# Recognition of a Marinomonas deacetylase by a minibinder

The target was an LmbE-family N-acetylglucosaminyl deacetylase from Marinomonas.

Target sequence: MFERFFTPYHAGTAVVGERIAILAPHPDDEIFGCGASASKWQAQGKQVKSFVLTAGVVRNEFSDQSDAEQKRLAKALLRANESKAAAKVLGLPEPEFLNAQDGELWDNVMIASELAERLQAWQPTTIVAPSIWEMHRDHRATAEIAIRLAQTLPSVKRLCFYEIGVPLIANVIEDVTAFKSLKWQAMQCFLSQLASQHYAEQINGLNIYRTYTLGLDTQYAEAFYSVDVAELEPLLQEYAPTQTTLALKNAEQYTYLLQQRLVEQQEQVQQLETALQQMYSSRSWRITSPMRKLSSWLKRLSVQKK

Starting binder sequence: MSVLEELLDRFFPDQESRREYFRKIYEKNGGDDRRFLESLERDEPKFMAFFNRRGFEEFKRFIDEARRRFR

Predicted complex (target, then binder):
């Protein structure tokens, strides 16, 4: 039985080796997706570096305005400075910026070529990227580049997908409780993005949610799908990796878990039925009849006030 | 048949963006097969994102074999 397709019930480690390259399609993805884990890995003595592929500016943005190019350049600088500020909060080195156009990573041979050269020079042991299951095409394009580089860069031993736009069917959860406050502060650096959506609150909620299978001491977590490079080619050859294929593998393990939970719930229902049967045969049920009427009356008052 | 055409037909038969990328390298090298091959060998890491592992090994072998024609 391959438990790697379960929702993890224990915290684990998504990366291997000492040099972790994080790929971000847009400025902020590296922080929102895995910023707490990045800070944790850095604090553990690993070298963590981010590579931001686009400037976060669409090619024709502001094209209906007389100063469009100046505004695009100003936005690109603003977005890069936000990522730099966030990296500083997390104790990370500054990201490298490749400055592709937002929305133009699909089939972008120049960016793929430039990233390959930079990662070959930097010698990562793990590549961390957005997943192949993302709805945004720039995220999927980045995932495709990451897959190719994981297969061809000799230094890379692990490919790790983070979640951001689409929650993963994850096989690794990093406990980042100690880095919750730092990630929150880093996310606040992206003022331009927070002005248009509640991303920091939404991601914070996701990171809290990711603890629901872990112990009470874990208060904040980031989820990943982590694959050893040696296993990557067999997976791609037998299954073109899709959400459906990976979801099916996880569903087999989840079915086993559900069968165990069903047995537990059936035992709990039996215990409650026994307790209710004892309560019905006692004077306690008759004494609580006024309380049931009062509870019904209080519900009517609550509805009237609302 | 030029080395460029052999490369494009073998490795990128349907991928117009990648075909154009290598055409520009060929043009920058004066349309010369020898200079083109020298450029590809020098810049080998730039092409790693275009292949899986086996494809990249085949690409390297292609360059080596083609280079031997000009010794």
């Amino acid at each position: 039985m391959f438990e790697r397709f379960f929702t993890p019930y224990h915290a684990g480690t998504a990366v291997v080796g000492e040099r972790i390259a994080i790929l971000a399609p847009h400025p902020d993805d590296e922080i929102f997706g895995c910023g707490a884990s990045a800070s944790k890995w850095q604090a553990q003595g690993k070298q963590v570096k981010s590579f931001v592929l686009t400037a976060g500016v669409v090619r024709n943005e502001f094209s209906d305005q007389s100063d469009a190019e100046q505004k695009r350049l100003a936005k690109a600088l603003l977005r890069a400075n936000e990522s730099k500020a966030a990296a500083k909060v997390l104790g990370l080195p500054e990201p490298e910026f490749l400055n592709a156009q937002d929305g133009e990573l699909w089939d972008n041979v120049m960016i793929a070529s430039e990233l390959a050269e930079r990662l070959q020079a930097w010698q990562p042991t793990t590549i961390v990227a957005p997943s192949i299951w993302e709805m945004h095409r720039d995220h999927r394009a980045t995932a495709e580049i990451a897959i190719r580089l994981a297969q061809t860069l000799p230094s890379v031993k692990r490919l790790c997908f983070y979640e951001i736009g689409v929650p993963l069917i994850a096989n690794v959860i990093e406990d980042v409780t100690a880095f919750k406050s730092l990630k929150w502060q880093a996310m606040q650096c992206f003022l331009s993005q927070l002005a248009s959506q509640h991303y920091a609150e939404q991601i914070n909620g996701l990171n809290i949610y990711r603890t629901y299978t872990l112990g009470l001491d874990t208060q904040y977590a980031e989820a990943f799908y982590s694959v050893d490079v040696a296993e990557l080619e067999p997976l791609l050859q037998e299954y073109a990796p899709t959400q459906t294929t990976l979801a099916l593998k996880n569903a087999e393990q989840y079915t086993y878990l559900l069968q165990q939970r069903l047995v537990e719930q059936q035992e709990q229902v039996q215990q409650l039925e026994t307790a209710l049967q004892q309560m019905y045969s006692s004077r306690s049920w008759r004494i609580t009849s006024p309380m049931r009427k009062l509870s019904s009356w209080l519900k009517r008052l609550s509805v009237q006030k609302k | 048949m030029s080395v460029l055409e052999e490369l494009l037909d073998r490795f990128f038969p349907d991928q117009e963006s990648r075909r154009e990328y290598f055409r520009k390298i060929y043009e920058k090298n004066g349309g010369d097969d020898r200079r083109f091959l020298e450029s590809l060998e020098r810049d080998e890491p730039k092409f790693m994102a275009f292949f899986n592992r086996r494809g990249f090994e085949e690409f390297k072998r292609f360059i080596d074999e083609a280079r031997r024609r000009f010794r």

Every structure and every effect on binding described here came from computation rather than experiment.

## Helix 2 and the start of helix 3

The first candidate, carrying the binder edits Y21F and E44L, was classified as affinity-enhancing in the prediction. In helix 2, Y21 had rested against target V109, M110 and S113 and hydrogen-bonded to S113. F21 kept the packing without the bond, which suggests that the hydroxyl was dispensable. Position 44, in helix 3, made no lasting target contact before or after, although neighbouring P45 gained one with target E117. Neither edit could be credited alone, and both passed into the incumbent, the best design so far.

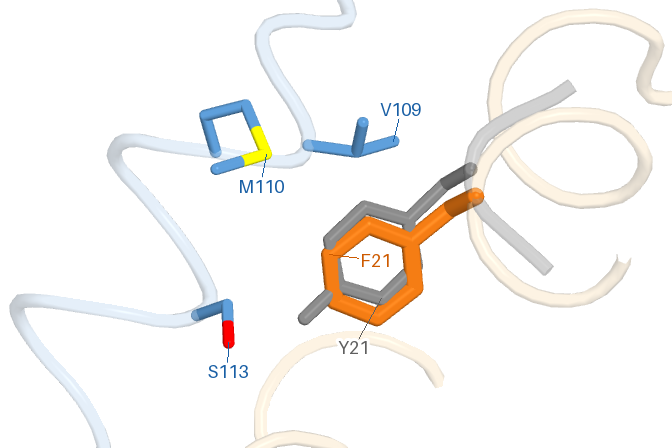
Y21F beside target V109, M110 and S113, with the old side chain in gray, the new one in orange and target residues in blue. These views use one predicted model apiece and draw its polar contacts as dashes; the description keeps to bonds found in a majority of the models.

## Helices 2 and 4 against target V109, Q151 and T152

Computed scoring placed R18L with R53L far below the incumbent. L18, in helix 2, lay against target V109, which the arginine had only grazed. In helix 4, L53 still touched target Q151 but lost the arginine's hydrogen bond to its backbone. That loss may have outweighed the added packing, although the edits were not separated.

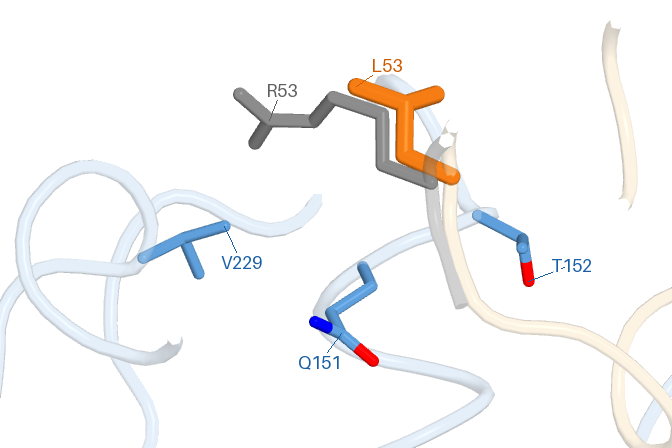
R53L with target Q151, T152 and V229.

The F56L form of the binder was predicted to grip the target about as tightly as the incumbent. Leucine took over the ring's contact from helix 4 to target T152, while binder M48 lost touch with target L153. A smaller hydrophobic side chain seemed adequate here but offered no advantage, and F56 stayed.

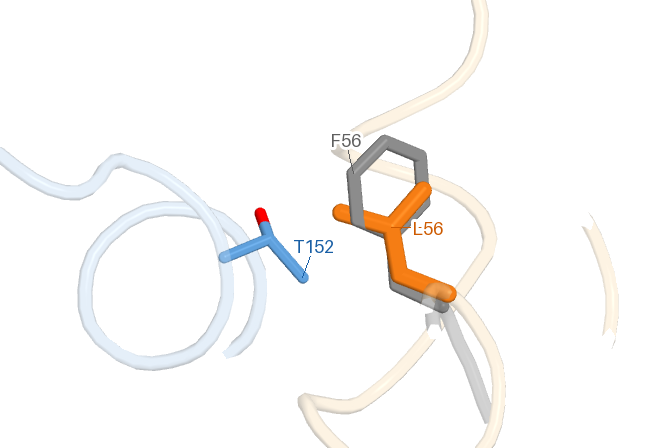
F56L beside target T152.

The F56Q variant was dropped, with far worse predicted binding. Where F56 had leaned on target T152, no new contacts could be read, because the binder had no reliable modelled position. Given the tolerance for leucine, the polar amide was a likelier cause than the missing ring.

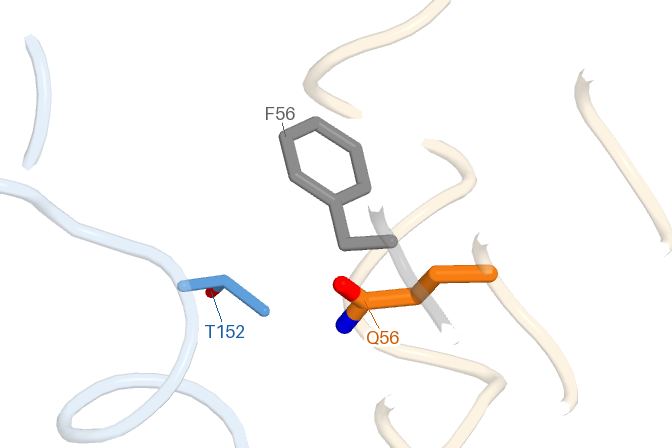
F56Q beside target T152.

## In and around the target's V109–E117 stretch

The K46V and F50W mutant, edited twice in helix 3, was computed to be strongly affinity-reducing. K46 had made a backbone hydrogen bond with target S113 and lain along E117, while F50 had covered target V109. The candidate could not be placed with confidence. Tryptophan may have been too bulky, or β-branched valine may have unsettled the helix while removing a positive charge near E117.

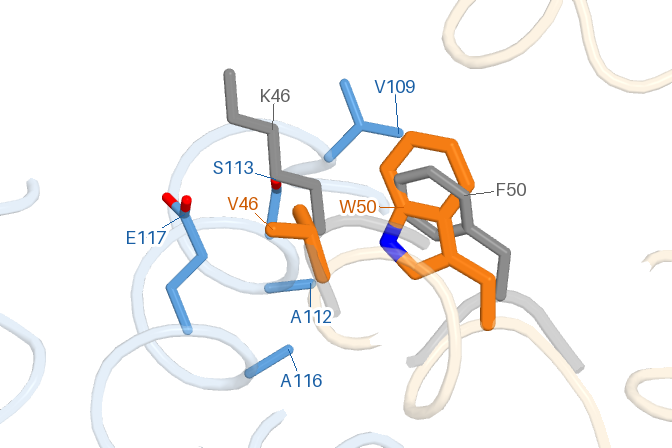
F50W and K46V laid onto the incumbent's pose, with target V109, A112, S113, A116 and E117.

Modelling of F21Y with R53L against the target put the pair far below the incumbent. F21 had met target V109, M110 and S113, and R53 had bonded to the backbone of target Q151, but the new arrangement was uncertain. Tyrosine had been compatible with a defined interface in the starting design, so suspicion fell more on R53L, now shared by two poor candidates.

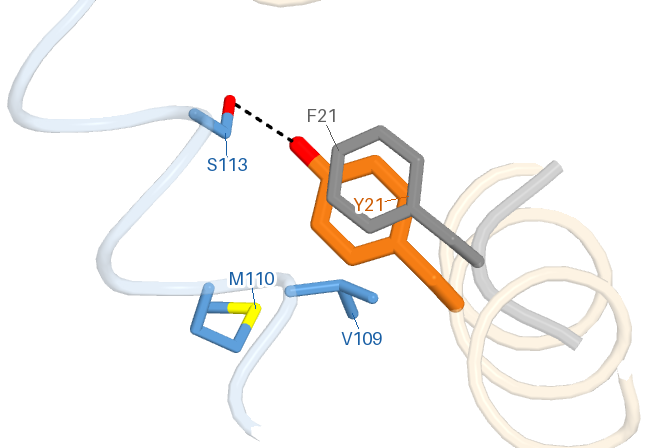
F21Y with target V109, M110 and S113.

With R18I and K46S, the binder was expected to hold the target about as tightly as before. I18 settled against target V109. S46 preserved the backbone bond with target S113 and the contact with E117, to which it added a hydrogen bond. Binder F50 also gained a backbone bond with target R148, whereas P45 parted from E117. The extra hydrogen bonds brought no net predicted benefit, and neither edit was kept.

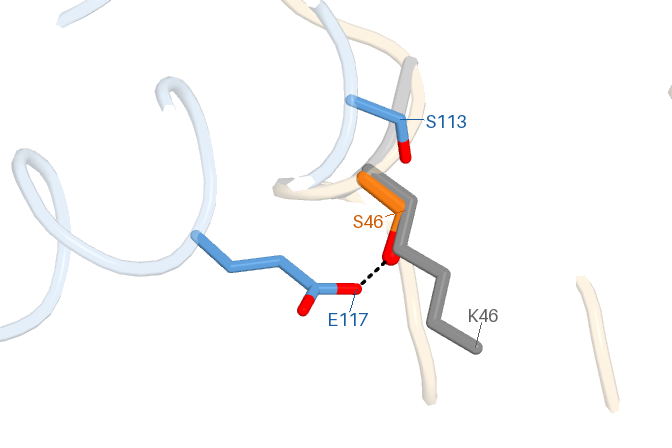
K46S with target S113 and E117.

The F21A variant was set aside as a weaker predicted binder. The phenyl ring had spanned target V109, M110 and S113, whereas alanine scarcely reached V109, and binder P45 lost its contact with target E117. This largely nonpolar patch appeared to need a side chain big enough to cover it.

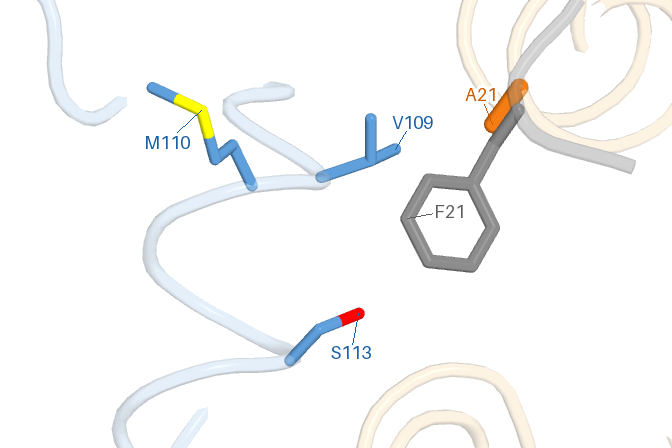
F21A with target V109, M110 and S113.

## Helices 3 and 4 across the target's helices

The prediction classed the A49D mutant as strongly affinity-reducing. A49, in helix 3, had tucked its methyl group against target A112 and L149, and with aspartate no dependable pose emerged. A carboxylate there would probably be crowded and would have to shed water to sit among nonpolar groups.

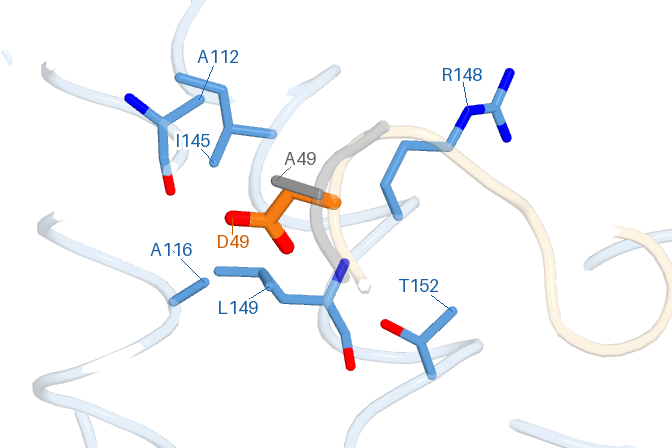
A49D laid onto the incumbent's pose, with target A112, A116, I145, R148, L149 and T152.

Scoring of F50I with F56L put their predicted binding below that of the incumbent. I50 still met target V109, and L56 still met target T152. Binder A49 gained a backbone hydrogen bond with target R148, but binder R18 came close to that same positively charged residue. Since F56L alone had been about neutral, F50I was the likelier cause, perhaps through poorer filling of the site or repulsion between the arginines.

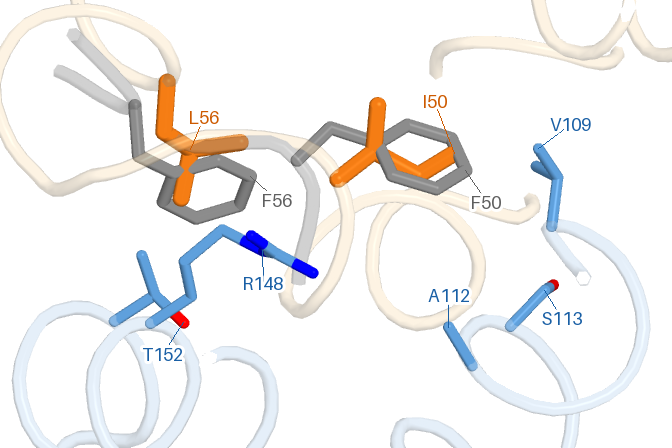
F50I and F56L with target V109, A112, S113, R148 and T152.

The binder carrying M48N and F50H was predicted to grip far less tightly. M48 had nestled against target T152 and L153, with a backbone hydrogen bond to T152, and F50 had rested on target V109. The candidate found no well-defined position. Both edits put polar groups at hydrophobic contacts, a plausible cost that could not be divided between them.

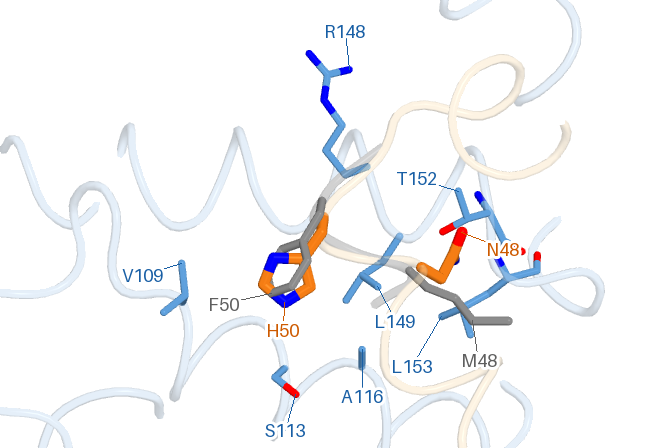
M48N and F50H laid onto the incumbent's pose, with target residues including V109, L149, T152 and L153.

The R53I variant was discarded, its computed binding being far worse. The arginine had touched target Q151 and bonded to its backbone, while the isoleucine model was too uncertain to interpret. This single edit showed that position 53 mattered in its own right. Together with the R53L candidates, it suggested a need for a long, charged hydrogen-bond donor that aliphatic side chains could not meet.

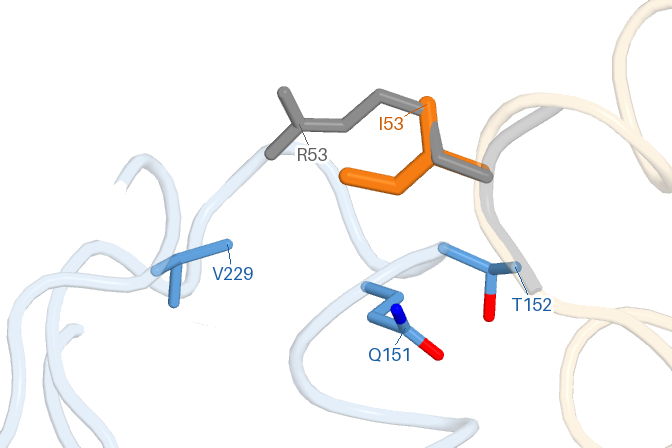
R53I laid onto the incumbent's pose, with target Q151, T152 and V229.

For the P45R and M48F mutant, the predicted classification was strongly affinity-reducing. P45 had sat against target E117 and Q120, and M48 against target T152 and L153, but their replacements could not be located reliably. A rigid ring may have fitted less well than flexible methionine, or losing proline may have altered the start of helix 3.

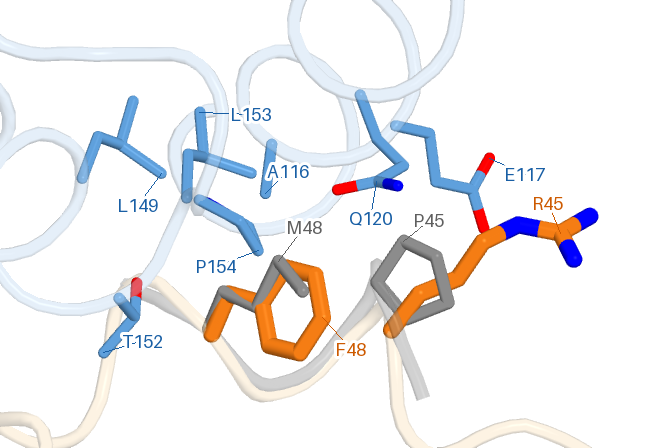
M48F and P45R with target residues including E117, Q120, T152 and L153.

## The flanks near target D107 and T152

Computed scoring placed R18K above the incumbent, and this candidate took its place. R18 had only brushed target V109. K18 lightly touched both V109 and D107, and binder M48 regained a contact with target Q120 seen in the starting design. An amine near the acidic D107 may have helped, but such faint contacts did not fully explain the gain.

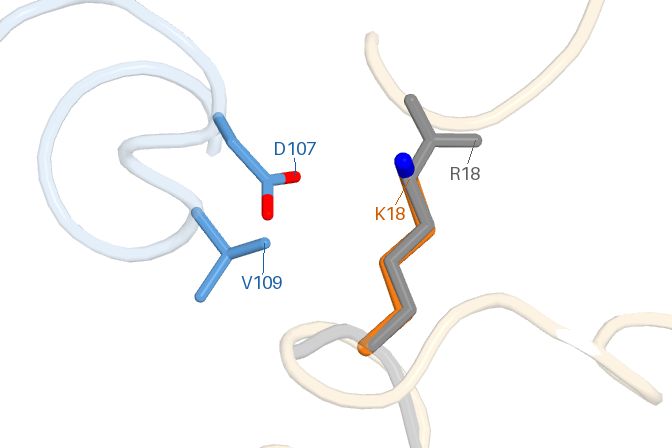
R18K with target D107 and V109.

The N52D form was modelled as gripping about as tightly as the new incumbent and was not adopted. This binder loop position only skimmed target R148, Q151 and T152 with either side chain. The added negative charge apparently engaged R148 too little to matter.

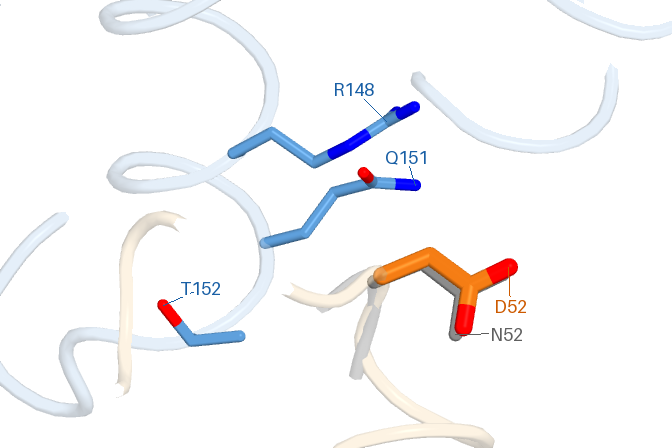
N52D with target R148, Q151 and T152.

The F56E variant was rejected, with far weaker binding predicted. F56 had lain against target T152, and glutamate left the binder without a trustworthy pose. As with glutamine, polarity seemed the likely problem, whether at the interface or in the binder's own packing.

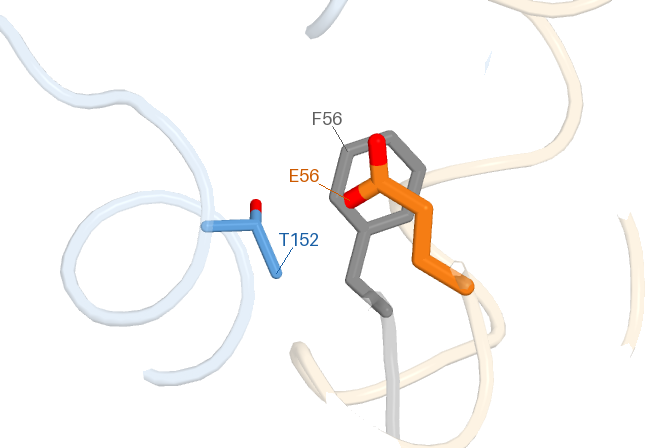
F56E beside target T152.

## The interface as a whole

The best design overall carried Y21F, E44L and R18K. Its predicted binding was far better than that of the starting design, and its interface was modelled with confidence.

Final binder sequence: MSVLEELLDRFFPDQESKREFFRKIYEKNGGDDRRFLESLERDLPKFMAFFNRRGFEEFKRFIDEARRRFR

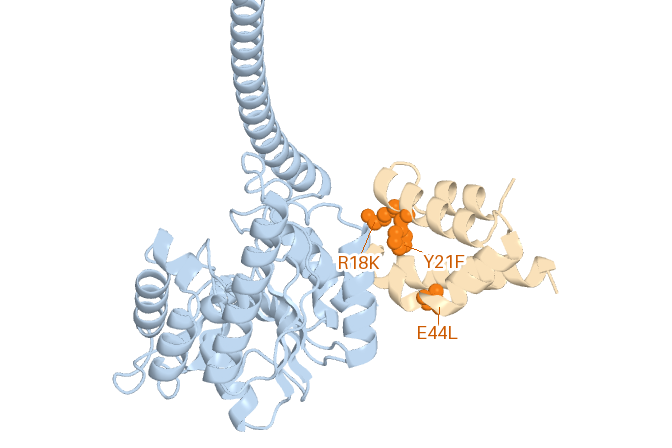
The whole final complex, with the target in pale blue, the binder in pale orange and the side chains changed by R18K, Y21F and E44L as orange spheres.

The predictions favored a hydrophobic binder face laid across the target's helices. Binder F21 covered target V109, M110 and S113, with F50 also on V109, and large rings appeared preferable at both positions. Binder position 49 suited a small nonpolar residue against target A112 and L149. Binder M48 reached target Q120, T152 and L153, although it was only ever edited alongside other positions. Binder position 56 accepted phenylalanine or leucine against target T152.

Polar contacts completed the favored interface. Binder S17, never edited, hydrogen-bonded to target D107, and lysine was preferred to arginine at neighbouring position 18. Binder P45 and K46 lay along target E117, and the backbone bond from position 46 to target S113 survived a change to serine. Arginine was favored at binder position 53, beside target Q151, although only its packing, and not its hydrogen bond, appeared in the final model.

The predictions disfavored charge at binder position 49, polar residues at 56, aliphatic residues at 53 and truncation at 21. With less certainty, since those edits came in pairs, they also disfavored replacing M48 or F50.